# Side-chain swaps in a minibinder against antibiotic biosynthesis monooxygenase

The target was a bacterial antibiotic biosynthesis monooxygenase.

Target sequence: MFVAMNRFRVVPARERDWERIWKERETYLQEVPGLVQFALLRGDEEGDYVSHTIWRDRAAFEAWTRSEAFRKGHAQGSLAGVLAGPPELGLFQAVIREEPGGLREIDESDPAPGRRGPRH

Starting binder sequence: MEEYVQMTLETLKEEGFDETDFGIFYAVDDVVEQLRKEGINFTDDDIIELYDLALERVEELQQ

Predicted starting complex, target first:
Amino acid sequence: MFVAMNRFRVVPARERDWERIWKERETYLQEVPGLVQFALLRGDEEGDYVSHTIWRDRAAFEAWTRSEAFRKGHAQGSLAGVLAGPPELGLFQAVIREEPGGLREIDESDPAPGRRGPRH
Amino acid sequence: MEEYVQMTLETLKEEGFDETDFGIFYAVDDVVEQLRKEGINFTDDDIIELYDLALERVEELQQ
């Protein structure tokens, strides 16, 4: 399992427009190979949002970013004027995945050297 | 279209968007919205074309 998320800071006065844009856009995600789940998340603080995707693996995510579905999905909505700052991309390899009903997956690989260090 | 690619590269740097596929689209979105306010309208296909040209330019500059 691989997780990709973008964290958005939306201008508080524009949150309703932001949510409407996402609810009305065509995502083109219905037939994307290796996509497990998409969610747009509203945070507890004003303007805090996450677009959250779960992928079979990193390769599926990377193939999507090069696909027509990615281009068509991103060409539709105007995010200009609703964002209070640059979004932040987060990419995560699952180390532990567990589901009710007994599915449990563990990535036994060691952390790759040279990953970006903690922000200070 | 070259003018719009340059505007996109400037926006990318000025706004602090990263040079990923997402960051380039955020910059394109800003440029397209600014031009719309000036009476210049882009179709979805035009936006995709601008994105592809901007991506190509970013990749060239990284080499």

All structures and binding outcomes here were predicted by computation, and none was measured.

## Tyr51→Phe

With Tyr51→Phe, the binder was predicted to hold the target about as well as the starting design, which remained the template. Both rings lay against the target's Arg71 from the binder's third helix, suggesting that the tyrosine hydroxyl added little.

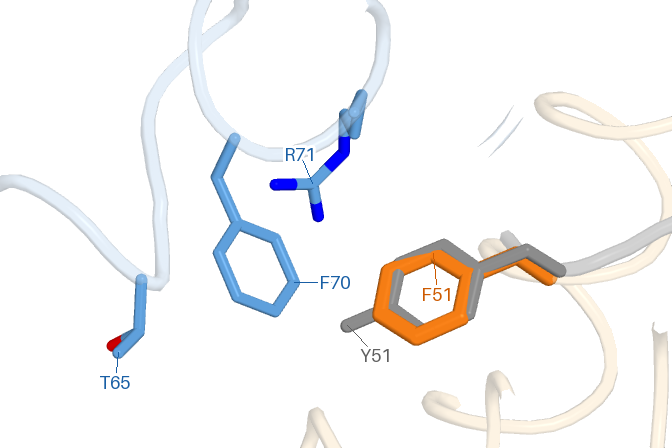
Tyr51→Phe near target Thr65, Phe70 and Arg71, with the old side chain gray, the new one orange and target residues blue. In every panel, a dashed line is a polar contact in that particular model; the text counts only contacts that most of the models share.

## Ile47→Phe

In the model, Ile47→Phe appeared to leave the binder worse at binding. Ile47, in the third helix, had rested against the target's Ala75. The mutant could not be placed reliably, so a poor fit for the larger ring was only a possible explanation.

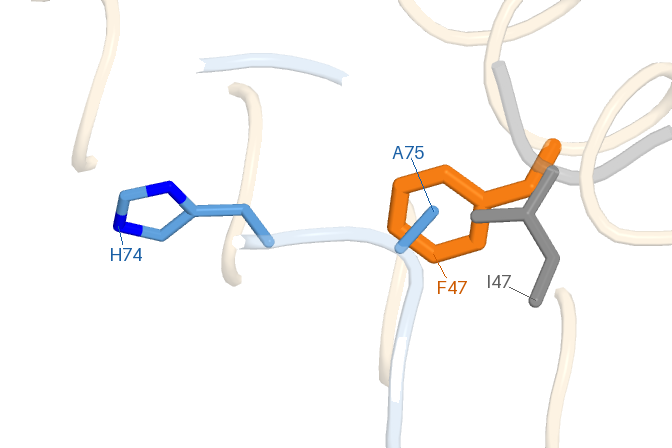
Ile47→Phe beside target His74 and Ala75.

## Tyr51→Asn

What Tyr51→Asn produced was weaker predicted binding, with no dependable bound arrangement. Since phenylalanine had been tolerated, the short, polar asparagine probably lacked the broad face that either ring offered the target's Arg71.

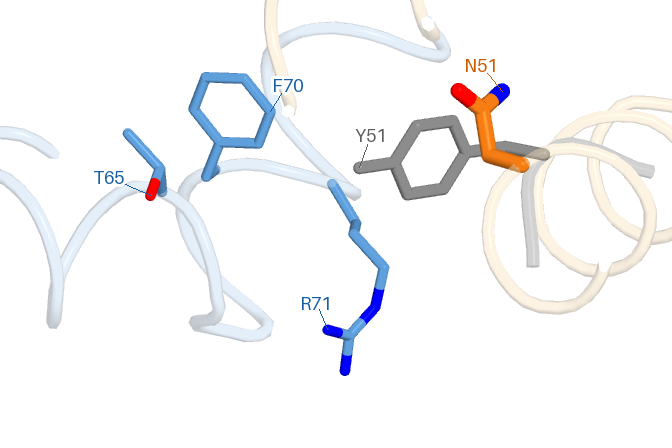
Tyr51→Asn with target Thr65, Phe70 and Arg71.

## Asp44→Asn

When it came to Asp44→Asn, modelled binding stayed about where it was. Either side chain, in the third helix, only grazed the target's Ala75 and Gln76, and the negative charge seemed dispensable.

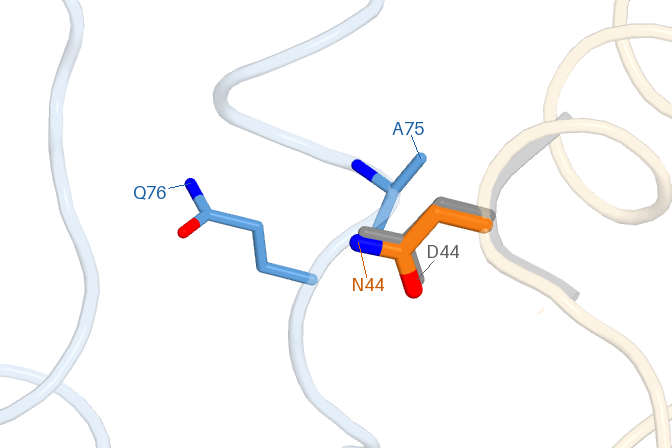
Asp44→Asn near target Ala75 and Gln76.

## Ile47→Lys

With Ile47→Lys, the binder was expected to bind far more avidly, and this mutant became the template. Lysine kept isoleucine's contact with the target's Ala75 and added hydrogen bonds to the backbone of Ala75 and Gly77. A target helix gives way to a loop there, and the exposed carbonyl oxygens at such a helix end plausibly suited a positively charged donor.

Elsewhere, binder Asp44 settled against Ala75, while binder Phe22 lost contact with target Asn6 and His74, and binder Tyr26 lost its hydrogen bond to Asn6.

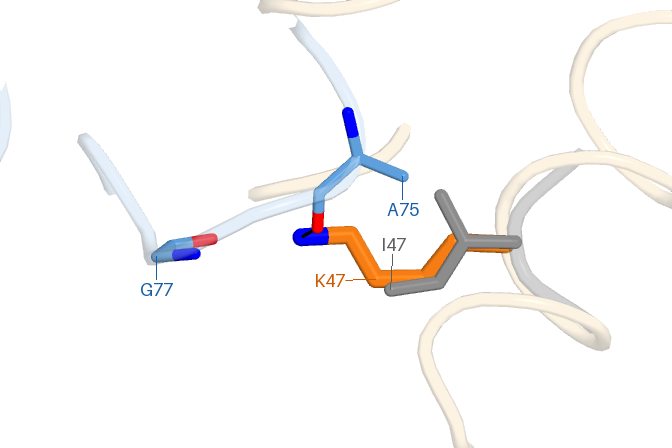
Ile47→Lys with target Ala75 and Gly77.

## Phe22→His

In the model, Phe22→His left the binder far worse at binding than the Lys47 template. From the second helix, Phe22 had nestled among the target's Phe61, Trp64, Thr65, Phe70 and Leu89. Histidine kept the aromatic neighbors but lost Thr65 and Leu89, and binder Tyr26 parted from target Leu79.

New hydrogen bonds from binder Asp29 and Glu33 to the target's loop at Ser78 and Ala80 did not compensate. The largely nonpolar pocket probably disfavored a smaller, polar ring.

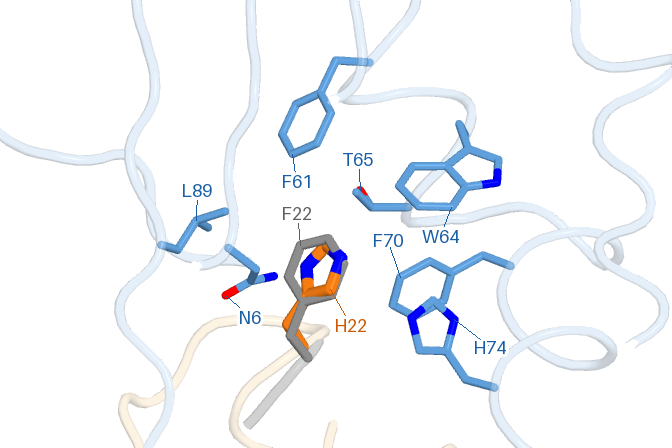
Phe22→His among target residues including Phe61, Trp64, Thr65, Phe70 and Leu89.

## Lys47→Arg

What Lys47→Arg produced was much weaker computed binding. Arginine still touched the target's Ala75 and bonded to the Gly77 backbone, but the hydrogen bond to Ala75 disappeared. Binder Ile48 also lost target Lys72, and binder Phe22 traded target Thr65 for His74. Positive charge alone seemed insufficient, and lysine's compact tip may have fitted the backbone oxygens better.

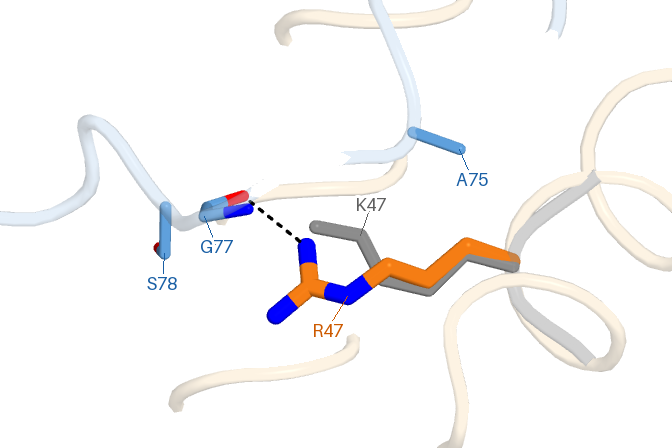
Lys47→Arg beside target Ala75, Gly77 and Ser78.

## Asp44→Leu

As for Asp44→Leu, predicted binding hardly moved, and the template kept aspartate. Leucine met the target's Ala75 and Gln76 just as aspartate had. Together with the asparagine mutant, this suggested little preference for charge or polarity here.

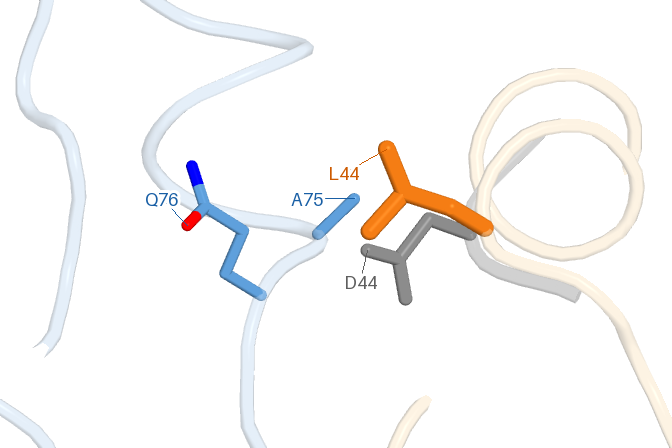
Asp44→Leu near target Ala75 and Gln76.

## Asp30→Val

With Asp30→Val, the binder was predicted to bind much as before. Asp30, in the second helix, had only skimmed the target's Ala80 and Gly81, and valine skimmed Ala80 alone. The position was probably too peripheral for the swap to matter.

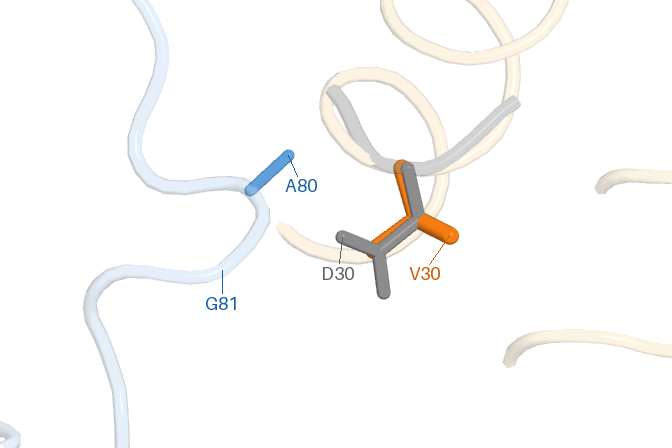
Asp30→Val near target Ala80 and Gly81.

## Ile48→Lys

In the model, Ile48→Lys appeared to make binding far worse, and no trustworthy complex emerged. Ile48 had leaned from the third helix onto the target's Arg71, Lys72 and Ala75. Lysine may have both sacrificed that nonpolar fit and been repelled by the positively charged neighbors.

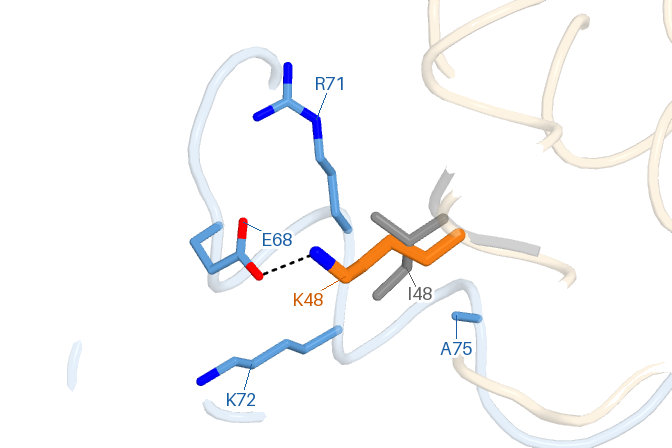
Ile48→Lys with target Glu68, Arg71, Lys72 and Ala75.

## Phe25→Ile

What Phe25→Ile produced was a large drop in predicted binding. Phe25, in the second helix, had spanned the target's Phe70, Arg71, His74 and Ala75. The mutant's placement was uncertain, but a shorter, branched side chain presumably could not cover the same stretch of target helix.

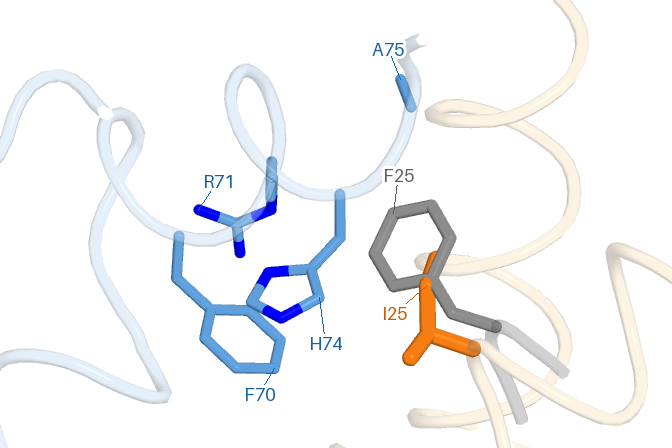
Phe25→Ile with target Phe70, Arg71, His74 and Ala75.

## Glu33→Asp

When it came to Glu33→Asp, computed binding remained about level. The shorter acid still reached the target's Ala80 from the second helix. Binder Phe25 lost its contact with target Ala75 at no evident cost, and the template kept glutamate.

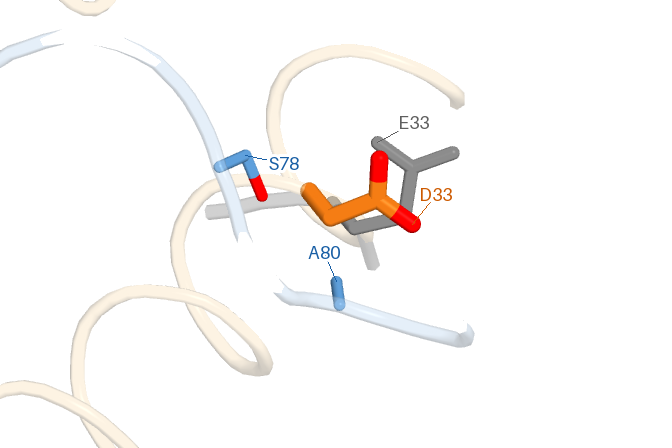
Glu33→Asp near target Ser78 and Ala80.

## Tyr51→Leu

With Tyr51→Leu, the binder was expected to bind far less avidly, and its position on the target was unresolved. Of the replacements for the tyrosine beside target Arg71, only phenylalanine had preserved predicted binding. This pointed to a need for a flat aromatic ring, which pairs well with arginine, beyond simple hydrophobicity.

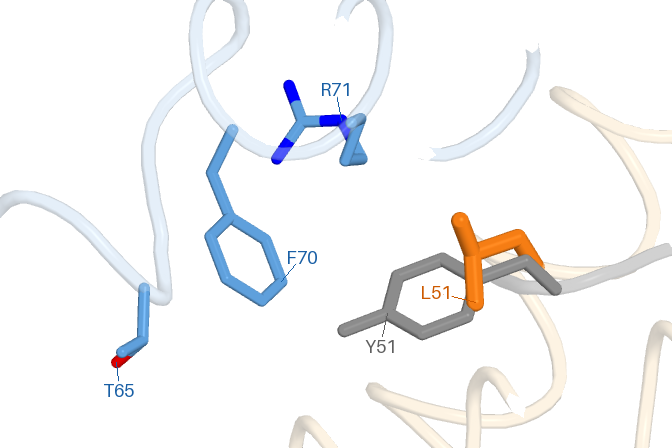
Tyr51→Leu with target Thr65, Phe70 and Arg71.

## Phe25→Tyr

In the model, Phe25→Tyr left the binder far worse at binding, with no convincing docked structure. The swap added only a hydroxyl, which may have lacked room or a hydrogen-bond partner among the target's Phe70, Arg71, His74 and Ala75. Alongside the isoleucine mutant, it suggested a site closely matched to phenylalanine.

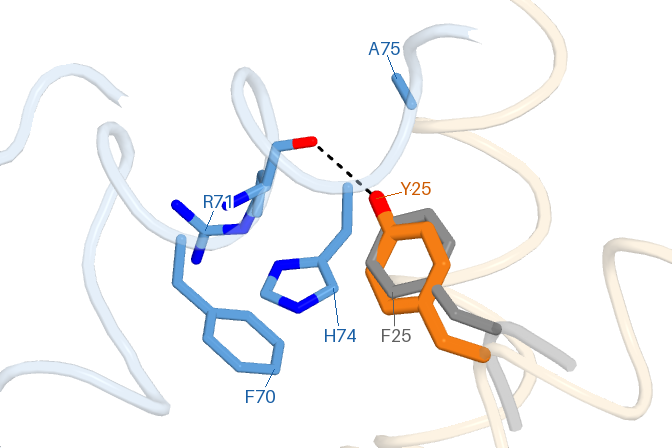
Phe25→Tyr with target Phe70, Arg71, His74 and Ala75.

## Asp21→Pro

What Asp21→Pro produced was much tighter predicted binding, and this mutant, still carrying Lys47, became the template. Proline gave up aspartate's hydrogen bond to the target's Thr65 while staying against Thr65 and Phe70, so no new contact explained the gain.

Position 21 sat at the start of the second helix, where proline's rigid backbone is often favorable. Its nonpolar ring may also have been a better neighbor for target Phe70 than a charged carboxylate.

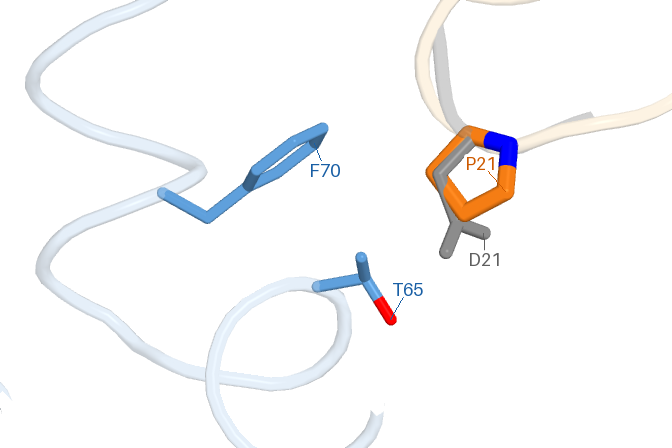
Asp21→Pro beside target Thr65 and Phe70.

## Glu15→Phe

As for Glu15→Phe, modelled binding got worse relative to the new template. Both side chains, in the first helix, made only glancing contact with the target's Pro86, so the contacts did not explain the decline.

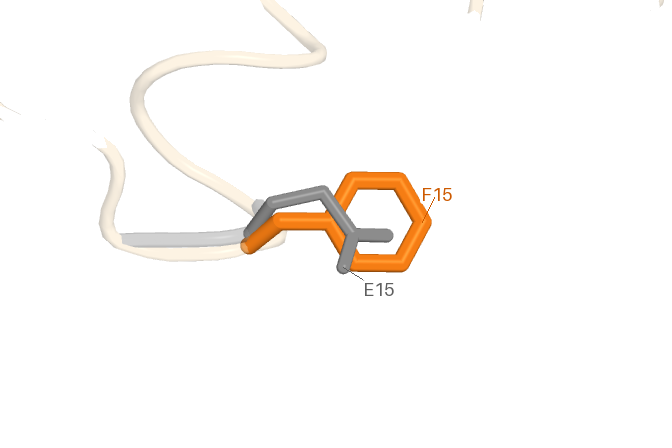
Glu15→Phe, with no target residue close enough to be drawn.

## Ile48→Pro

With Ile48→Pro, the binder was predicted to bind far less avidly. Proline retained the contact with target Ala75 but lost Arg71 and Lys72, and a new hydrogen bond from binder Asp44 to the target's Gly77 backbone did not make up for this. Unlike binder Pro21, this proline lay within a helix and may also have strained it.

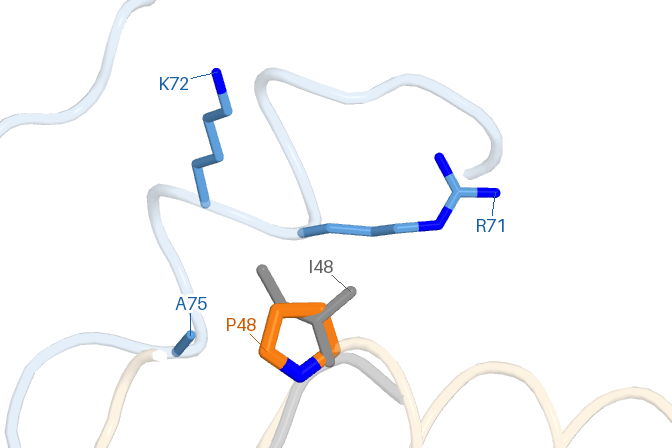
Ile48→Pro with target Arg71, Lys72 and Ala75.

## Asp29→Phe

In the model, Asp29→Phe appeared to leave the binder far worse at binding. Asp29, in the second helix, had touched the target's Ser78 and hydrogen-bonded to the Leu79 backbone. Phenylalanine, whose side chain cannot form that bond, lay against target His74 and Ala75 instead, which probably cost the binder an anchor on the loop.

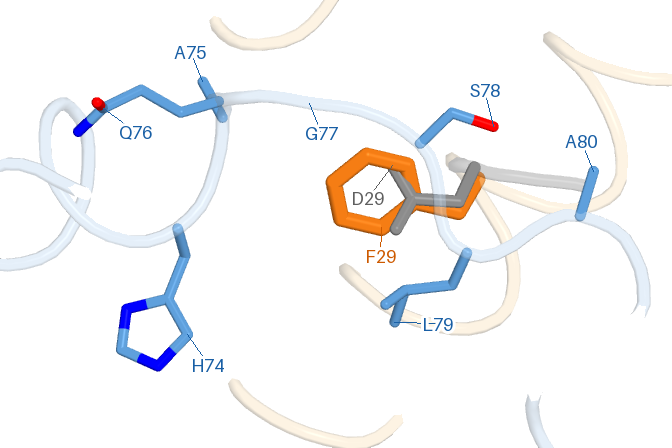
Asp29→Phe with the target stretch from His74 to Ala80.

## The design with Ile47→Lys and Asp21→Pro

The best design overall carried Ile47→Lys and Asp21→Pro. It was predicted to bind far better than the starting design, and its interface was modelled with confidence.

Final binder sequence: MEEYVQMTLETLKEEGFDETPFGIFYAVDDVVEQLRKEGINFTDDDKIELYDLALERVEELQQ

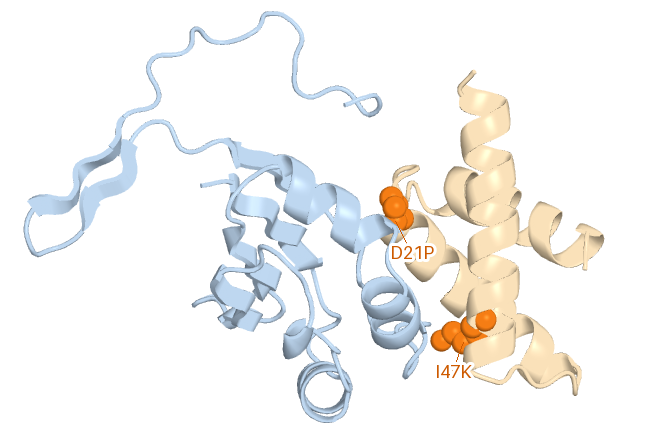
The whole final complex, with the target pale blue, the binder pale orange and the side chains that differ from the start as orange spheres.

## What this target wanted from a binder

The predictions favored an interface carried by the binder's second and third helices. On the second, they favored proline at 21 beside target Thr65 and Phe70, phenylalanine at 22 in the aromatic pocket, phenylalanine at 25 along the target helix, and aspartate at 29 to accept a hydrogen bond from target Leu79. On the third, they favored lysine at 47 for the backbone of target Ala75 and Gly77, with isoleucine at 48 and an aromatic ring at 51 against target Arg71.

Binder Phe17, Thr20 and Tyr26 also touched the target, and binder Asp52 formed a salt bridge with target Arg71, but none of these was varied. Binder positions 30, 33 and 44 tolerated the swaps tried.

The predictions argued against a polar ring at 22, a branched or hydroxylated side chain at 25, phenylalanine at 15, 29 or 47, arginine at 47, lysine or proline at 48, and loss of the ring at 51.